# Nanobody variants against 2-amino-4-hydroxy-6-hydroxymethyldihydropteridine pyrophosphokinase

Target sequence: MNAFDSQNRVICYLGLGSNLGNRSRYLTKAIKILGNNSNIWIQKKSSVIETKPYGYTNQPDFLNCVIEISTTLPAEELLHFCLQTENSLGRKRKEKWGARTIDIDILFYGKEVINSQSLTIPHADLPNREFVLRSLREISPEFVHPVLNKNMKTLWEQLISKMKKEKA

Starting nanobody, numbered sequentially along the chain: EVQLVESGGGLVQPGRSLTLSCAASGFTIGDYTVGWYRQAPGKQRELVAAIRKIEIYYADSVKGRFTISRDNAKNSIYLQMNSLRPEDTALYYCAAPPGASLGGEAYWGQGTQVTVSS

Predicted structure:
Amino acid sequence: MNAFDSQNRVICYLGLGSNLGNRSRYLTKAIKILGNNSNIWIQKKSSVIETKPYGYTNQPDFLNCVIEISTTLPAEELLHFCLQTENSLGRKRKEKWGARTIDIDILFYGKEVINSQSLTIPHADLPNREFVLRSLREISPEFVHPVLNKNMKTLWEQLISKMKKEKA
Amino acid sequence: EVQLVESGGGLVQPGRSLTLSCAASGFTIGDYTVGWYRQAPGKQRELVAAIRKIEIYYADSVKGRFTISRDNAKNSIYLQMNSLRPEDTALYYCAAPPGASLGGEAYWGQGTQVTVSS
Repeated sequence: MNAFDSQNRVICYLGLGSNLGNRSRYLTKAIKILGNNSNIWIQKKSSVIETKPYGYTNQPDFLNCVIEISTTLPAEELLHFCLQTENSLGRKRKEKWGARTIDIDILFYGKEVINSQSLTIPHADLPNREFVLRSLREISPEFVHPVLNKNMKTLWEQLISKMKKEKA
Repeated sequence: EVQLVESGGGLVQPGRSLTLSCAASGFTIGDYTVGWYRQAPGKQRELVAAIRKIEIYYADSVKGRFTISRDNAKNSIYLQMNSLRPEDTALYYCAAPPGASLGGEAYWGQGTQVTVSS
């Protein structure tokens, strides 16, 4: 069925964000639910950071982190479980499509490049997201982007350098 | 350059149908929650329908009448509006609000007018 590792385990990175309610508690609950799945193992967690919504928006500030997991789930099944986790934490607040109790995005699924109707991995805009790269650099600086062939440390340094030049 | 361009609005009689289209450029539409909002005169903008990954949302007022769809190959979303009513009259916007875990700019189209005359 899946042949994505030597033991059918694949290393994945998930981005988590919350900008509604007790944001820290939602992050903690989401990680606990993910780790309670018998096919998911939480490996690393980045520091939690507070970010402003990017661009011109009326949404509240986010708490964000990135986690490394290993999993035996295929990418589509991991997606479905992430969505189920979001839904279970969102139903209590009745809010679904604005400020959110929790969002869980698959940033990487091993070294796979996936472009389906439901799933784009890696996320095309990830190299332009400083806080995402910062978190990835924190927990896995040597992880190599499967398309760009640069590790998270290098991608972060390149983005920071580009941002300084554009601001100067 | 990031753009969202709506089309397909117009004047229609109650009970008829329209299909709205929204073409995105400068970003990958499948990476974001994308949806349709509307603003009737004198009212606040409201979310009508949205799609994120495989999940779809509809406002209660349009359930069973409107269908959102996404075509990642064309980098576009659509809103099929059936059984239109005068209260559906509004300026309809395509939008991609920022994602919580990845950030991103809030992108809005300029809107396409739908008028349902009774």

All structures were computer models, and the effects on binding were predicted from them rather than measured.

## Glycine in place of Ala106

Ala106, in the binder's CDR3, grazed target Tyr54, Gly55 and Tyr56. The variant was predicted to preserve affinity, and the starting design remained the reference. Gly106 formed a backbone hydrogen bond with target Tyr54, apparently to little net benefit.

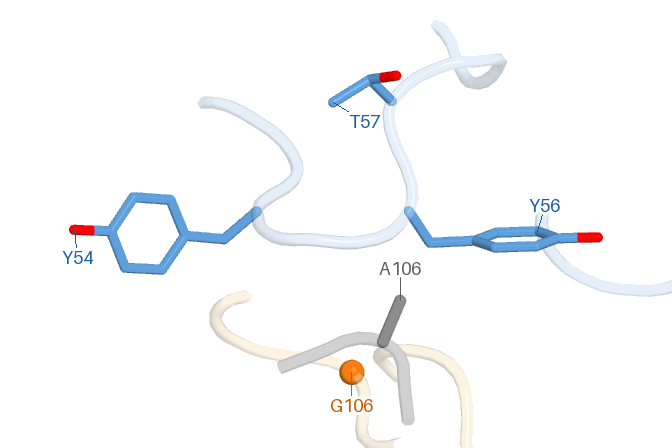
Glycine in place of Ala106 near target Tyr54 and Tyr56, with the old residue gray, the new orange and the target's blue. Dashes in these pictures mark polar contacts in a single prediction; the text goes by what most predictions agree on, which may be fewer bonds.

## Arginine in place of Tyr32, alanine in place of Ser101

In CDR1, Tyr32 hydrogen-bonded to target Asp125 and Arg129. In CDR3, Ser101 lay against target Gly15 and Leu16 and hydrogen-bonded to Asp105. Under these changes, predicted affinity moved sharply upward, and the variant became the reference.

Arg32 sat near the like-charged target Arg129, while Ala101 rested on the target's strand residues Leu16, Asp103 and Asp105. Alanine may have been easier to bury than serine, but the contacts did not clearly explain the gain, and neither change was isolated.

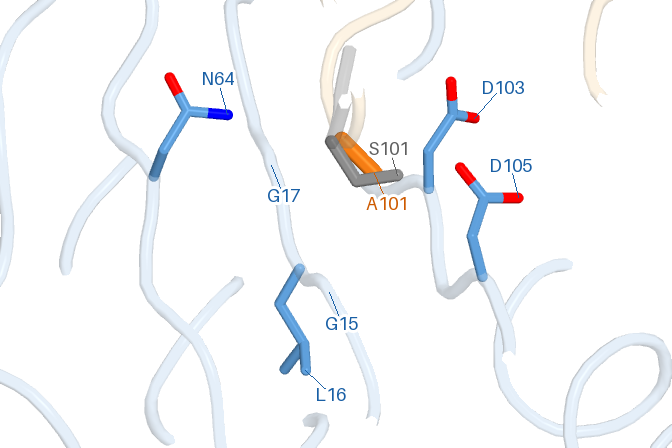
Alanine in place of Ser101 near target Leu16, Asp103 and Asp105.

## Serine in place of Asp31

Asp31 of CDR1 leaned on target His123. The serine variant was a keeper, predicted to bind better, and became the reference. Ser31 only brushed target Thr120, His123 and Ala124, while binder Leu102 gained contact with target Asp125. Removing a negative charge near that aspartate probably helped.

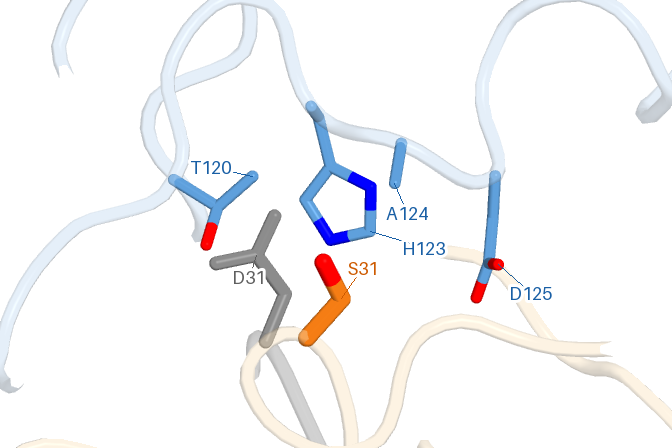
Serine in place of Asp31 near target His123 and Asp125.

## Glutamine in place of Arg52, valine in place of Tyr57

Both original CDR2 residues touched target Trp97, and Arg52 formed salt bridges with target Glu86 and Asp103. The modelled interaction lost much strength against the reference. Gln52 hydrogen-bonded to target Arg91, Arg93, Arg100 and Asp103, and Val57 met Arg93. These neutral contacts apparently could not replace the salt bridges and aromatic packing.

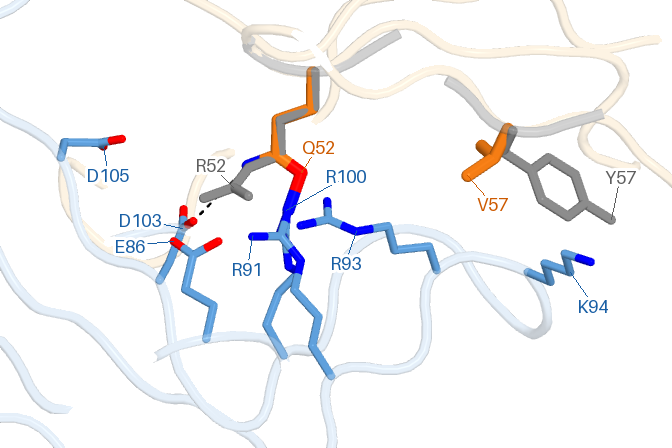
Glutamine in place of Arg52 and valine in place of Tyr57 near target Glu86, Arg93 and Asp103.

## Tyrosine in place of Arg52, serine in place of Ala101

Binder Arg52 paired with target Glu86 and Asp103, and Ala101 rested on the target's strands. The variant was predicted to lower affinity. Tyr52 lay against target Leu83, and Ser101 recovered its hydrogen bond to target Asp105. Lost salt bridges, a buried hydroxyl or both could have been responsible.

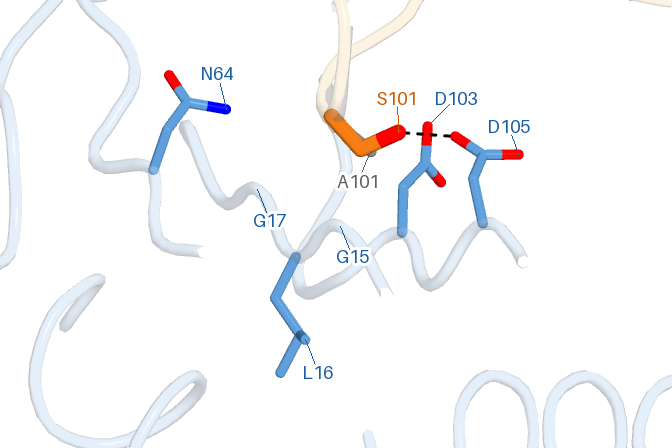
Serine in place of Ala101 near target Gly15, Leu16 and Asp105.

## Phenylalanine in place of Gly99, leucine in place of Ala100

In CDR3, Gly99 skimmed target Phe62 and Asp103. Ala100 fitted against both and Gly17, its backbone bonding to target Asn64 and Asp103. With the larger residues, computed affinity fell steeply. Phe99 reached target His123, while Leu100 touched target Phe62, Arg100 and Asp103 without the backbone bonds. The bulk probably unseated the loop.

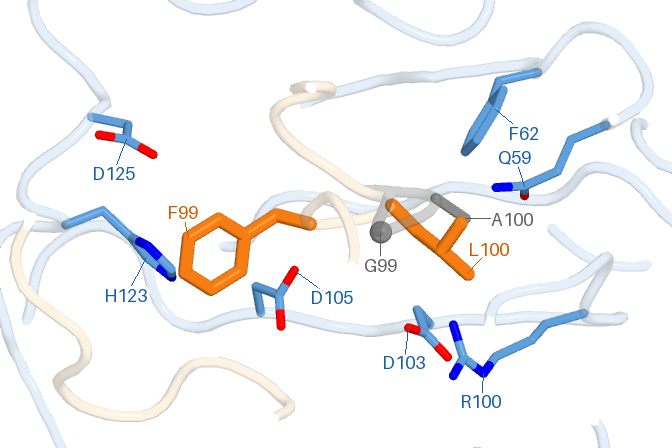
Phenylalanine in place of Gly99 and leucine in place of Ala100 near target Phe62 and His123.

## Glutamine in place of Ser31, glutamate in place of Tyr57

Binder Ser31 made only glancing contacts, whereas Tyr57 lay against target Trp97. This variant was dropped, with weaker binding predicted. Gln31 hydrogen-bonded to target Thr120, His123 and Ala124, but Glu57 scarcely reached target Lys94. Losing the aromatic contact may have outweighed the added bonds.

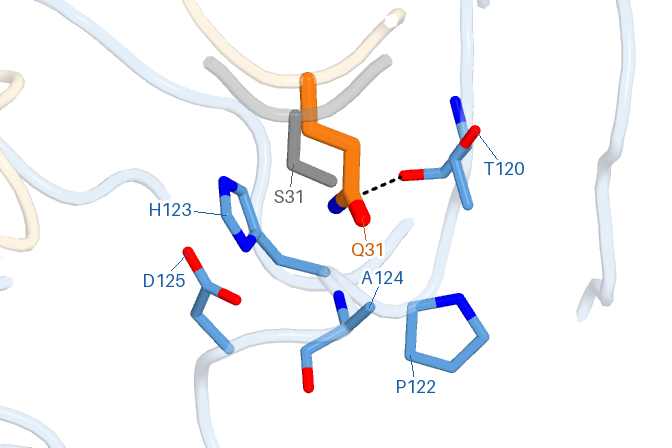
Glutamine in place of Ser31 near target Thr120, His123 and Ala124.

## Isoleucine in place of Pro97, methionine in place of Leu102

In CDR3, Pro97 grazed target Trp97, and Leu102 sat among target Asp105, Leu107, His123, Asp125 and Val132. The modelled interaction gained strength over the reference, and both changes were carried forward.

Ile97 made no stable contact. Met102 left target Asp105 but added packing against Leu126 and Arg129, and binder Ser31 settled against target His123 and Ala124. Flexible methionine may have filled this partly hydrophobic pocket better, although isoleucine could also have reshaped the loop.

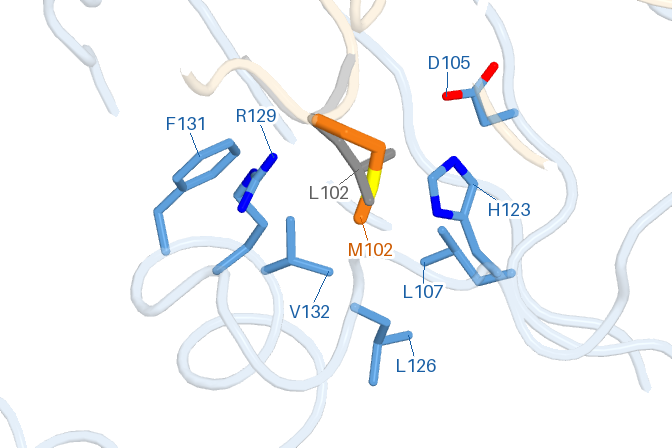
Methionine in place of Leu102 near target Leu107, Leu126 and Val132.

## Glutamate in place of Thr33

Thr33 of CDR1 touched target Trp97. The variant was classed as preserving predicted affinity, leaving the reference unchanged. Glu33 exchanged that contact for a salt bridge with target Arg100, apparently an even trade.

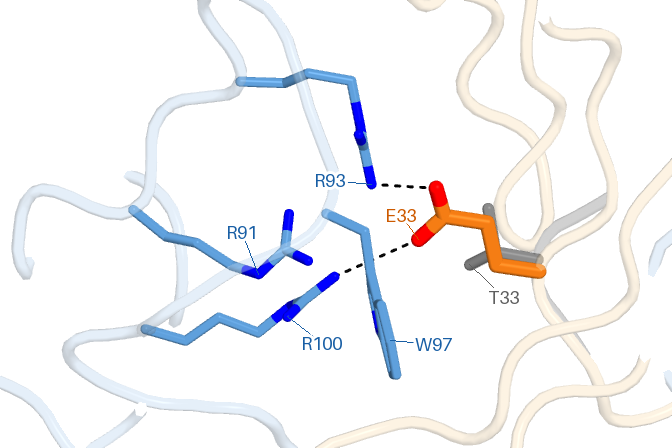
Glutamate in place of Thr33 near target Trp97 and Arg100.

## Glutamine in place of Ser31, leucine in place of Ala101

Binder Ser31 contacted target His123 and Ala124, while Ala101 lay on the strands, its backbone bonded to target Asn64. Under these changes, expected affinity moved far downward. Gln31 bonded to target Thr120 and His123. Leu101 stayed against the strands but lost the backbone bond, and binder Gly103 lost its bond to target Arg129, suggesting that leucine crowded the site.

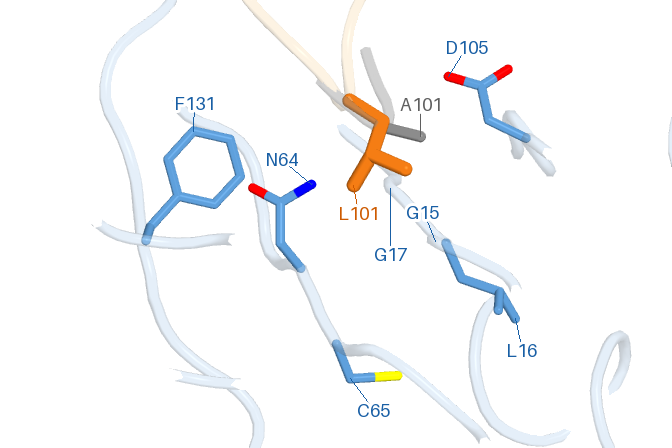
Leucine in place of Ala101 near target Gly15, Leu16 and Asn64.

## Asparagine in place of Ala101, tyrosine in place of Glu105

In CDR3, Ala101 touched target Gly15, Leu16, Asp103 and Asp105, and Glu105 touched target Tyr54. The variant was discarded as a weaker predicted binder. Asn101 added hydrogen bonds to target Gly15 and Asp105, and Tyr105 covered target Tyr54 and Gly55. Burying a polar amide may have cost more than its bonds returned.

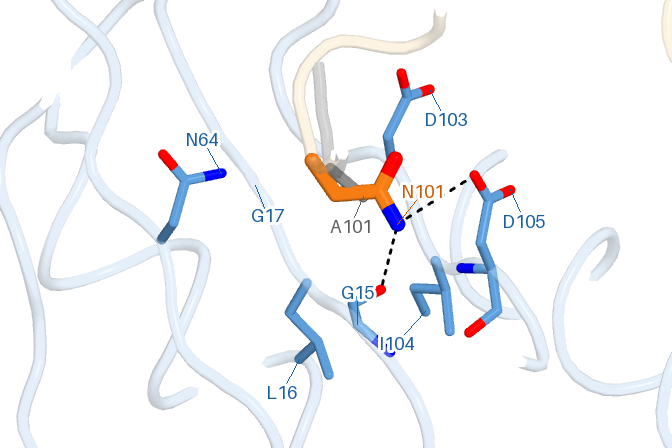
Asparagine in place of Ala101 near target Gly15 and Asp105.

## Tryptophan in place of Glu55, glutamate in place of Pro98

Glu55 of CDR2 hydrogen-bonded to target Asn87, and Pro98 of CDR3 brushed target Asp125 and Arg129. The computed interaction lost strength against the reference. Trp55 lay on target Leu83, and Glu98 bonded to target Arg100 and His123. CDR1 lost contacts with target Thr120, His123 and Ala124, perhaps because removing proline altered the neighbouring CDR3.

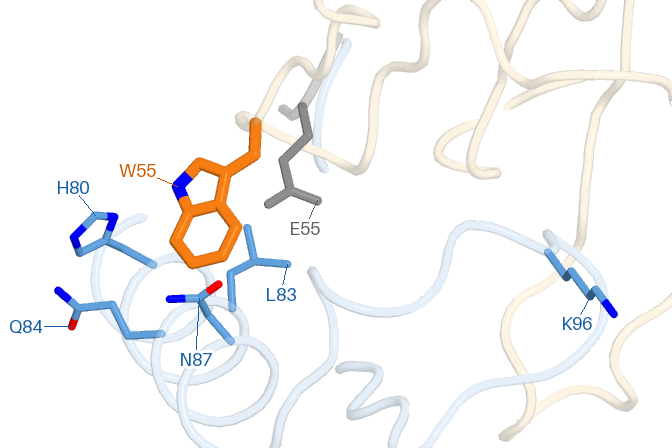
Tryptophan in place of Glu55 near target Leu83 and Asn87.

## Aspartate in place of Arg32, methionine in place of Glu105

Binder Arg32 by now formed a salt bridge with target Asp125, while Glu105 rested on target Tyr54. The variant was predicted to lower affinity greatly. Asp32 bonded to target His123, and Met105 touched target Tyr54, Gly55 and Arg129. Reversing the charge beside Asp125 was a plausible cause, though it was not tested alone.

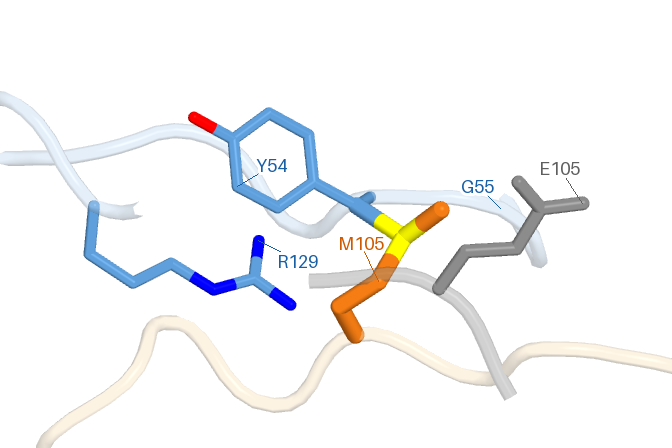
Methionine in place of Glu105 near target Tyr54, Gly55 and Arg129.

## Aspartate in place of Ser31, tyrosine in place of Arg32

Binder Ser31 contacted target His123 and Ala124, and Arg32 paired with target Asp125. With both starting residues restored, predicted affinity moved downward. Tyr32 offered Asp125 only a hydrogen bond, and Asp31, though bonded to His123 and Ala124, brought a like charge close to it. This target loop seemed to prefer a more positive partner.

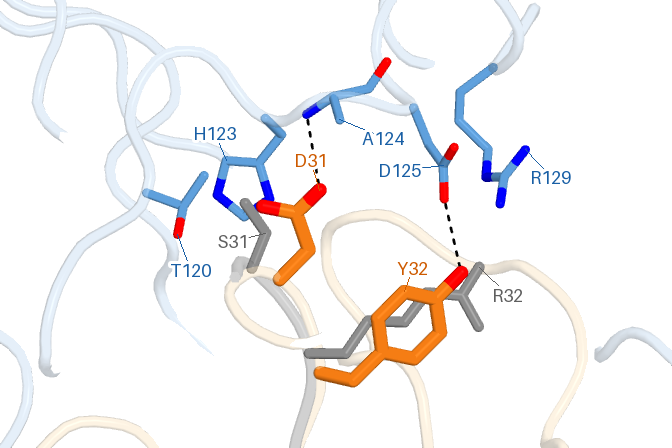
Aspartate in place of Ser31 and tyrosine in place of Arg32 near target His123 and Asp125.

## Tryptophan in place of Ile51, valine in place of Arg52

In CDR2, Ile51 had no lasting target contact, while Arg52 bridged target Glu86 and Asp103. The variant was dropped, being predicted to bind far worse. Trp51 reached target Gln117, and Val52 touched target Arg93. Losing arginine's salt bridges again offered a likely explanation, although tryptophan's bulk may have contributed.

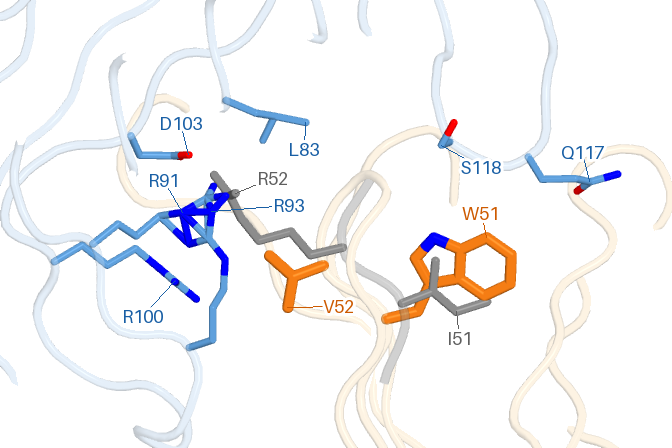
Tryptophan in place of Ile51 and valine in place of Arg52 near target Arg93, Asp103 and Gln117.

## Glycine in place of Ile51, valine in place of Gly104

Binder Ile51 did not consistently touch the target, and Gly104 of CDR3 skimmed target Tyr54 and Arg129. The predicted interaction weakened greatly against the reference. The variant could not be placed reliably on the target, so no contacts explained the result. Either change might have disturbed the nanobody's own shape.

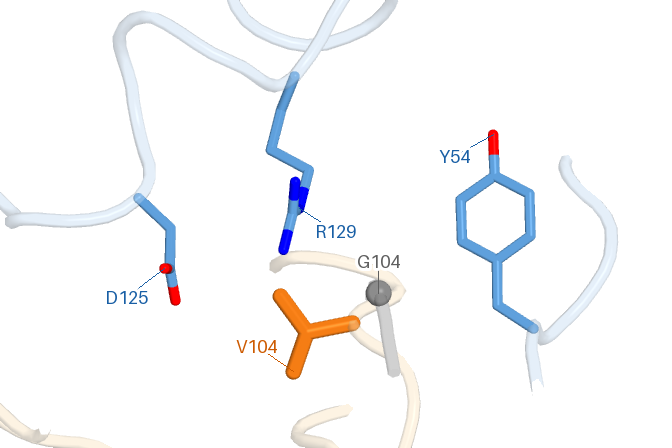
Valine in place of Gly104, with target Tyr54, Asp125 and Arg129.

## Glutamine in place of Met102, phenylalanine in place of Glu105

Binder Met102 occupied the pocket containing target Leu107, Leu126 and Val132, and Glu105 touched target Tyr54. The variant was computed to be strongly affinity-lowering. Phe105 kept the tyrosine contact, but Gln102 gave up the hydrophobic contacts for hydrogen bonds to target Asp105 and His123. The pocket probably favored a nonpolar occupant.

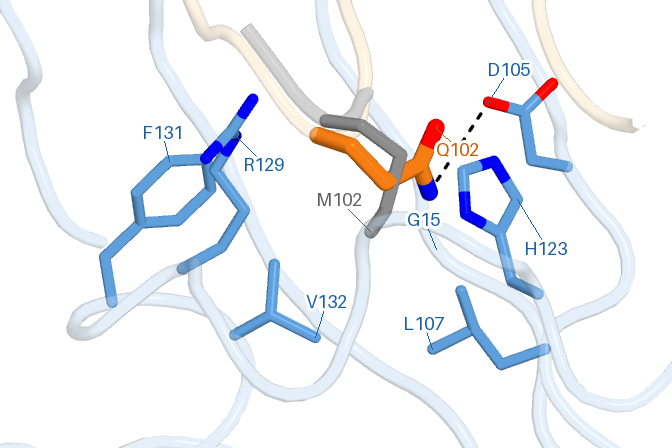
Glutamine in place of Met102 near target Asp105, Leu107 and His123.

## The final design and the target's preferences

The best design carried Ser31, Arg32, Ile97, Ala101 and Met102, and was predicted to bind far better than the starting nanobody.

Final sequence: EVQLVESGGGLVQPGRSLTLSCAASGFTIGSRTVGWYRQAPGKQRELVAAIRKIEIYYADSVKGRFTISRDNAKNSIYLQMNSLRPEDTALYYCAAIPGAAMGGEAYWGQGTQVTVSS

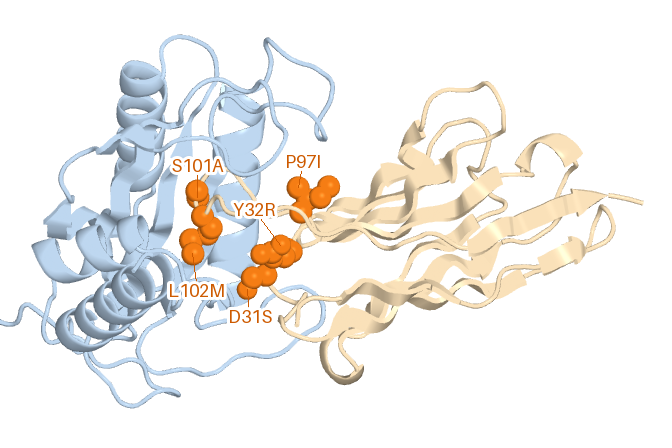
The final complex, with the target pale blue, the binder pale orange and the changed side chains as orange spheres.

The predictions favored small CDR3 residues, Gly99, Ala100 and Ala101, near the target's strands, followed by nonpolar Met102 in the adjoining pocket. They also favored positive charge facing the target's acids: binder Arg52 at Glu86 and Asp103, and binder Arg32, beside a small neutral Ser31, at Asp125. Binder Lys53, never varied, bridged target Glu86 and Asp105, while binder Thr33, Leu47, Ala50 and aromatic Tyr57 surrounded target Trp97.

The predictions disfavored variants with added bulk at binder positions 99 to 101, polar side chains at 101 or 102, acids at 31 or 32, or replacements for Ile51, Arg52 or Tyr57, even when new hydrogen bonds formed. Of these preferences, only serine over aspartate at position 31 was isolated; the rest were inferred from paired changes.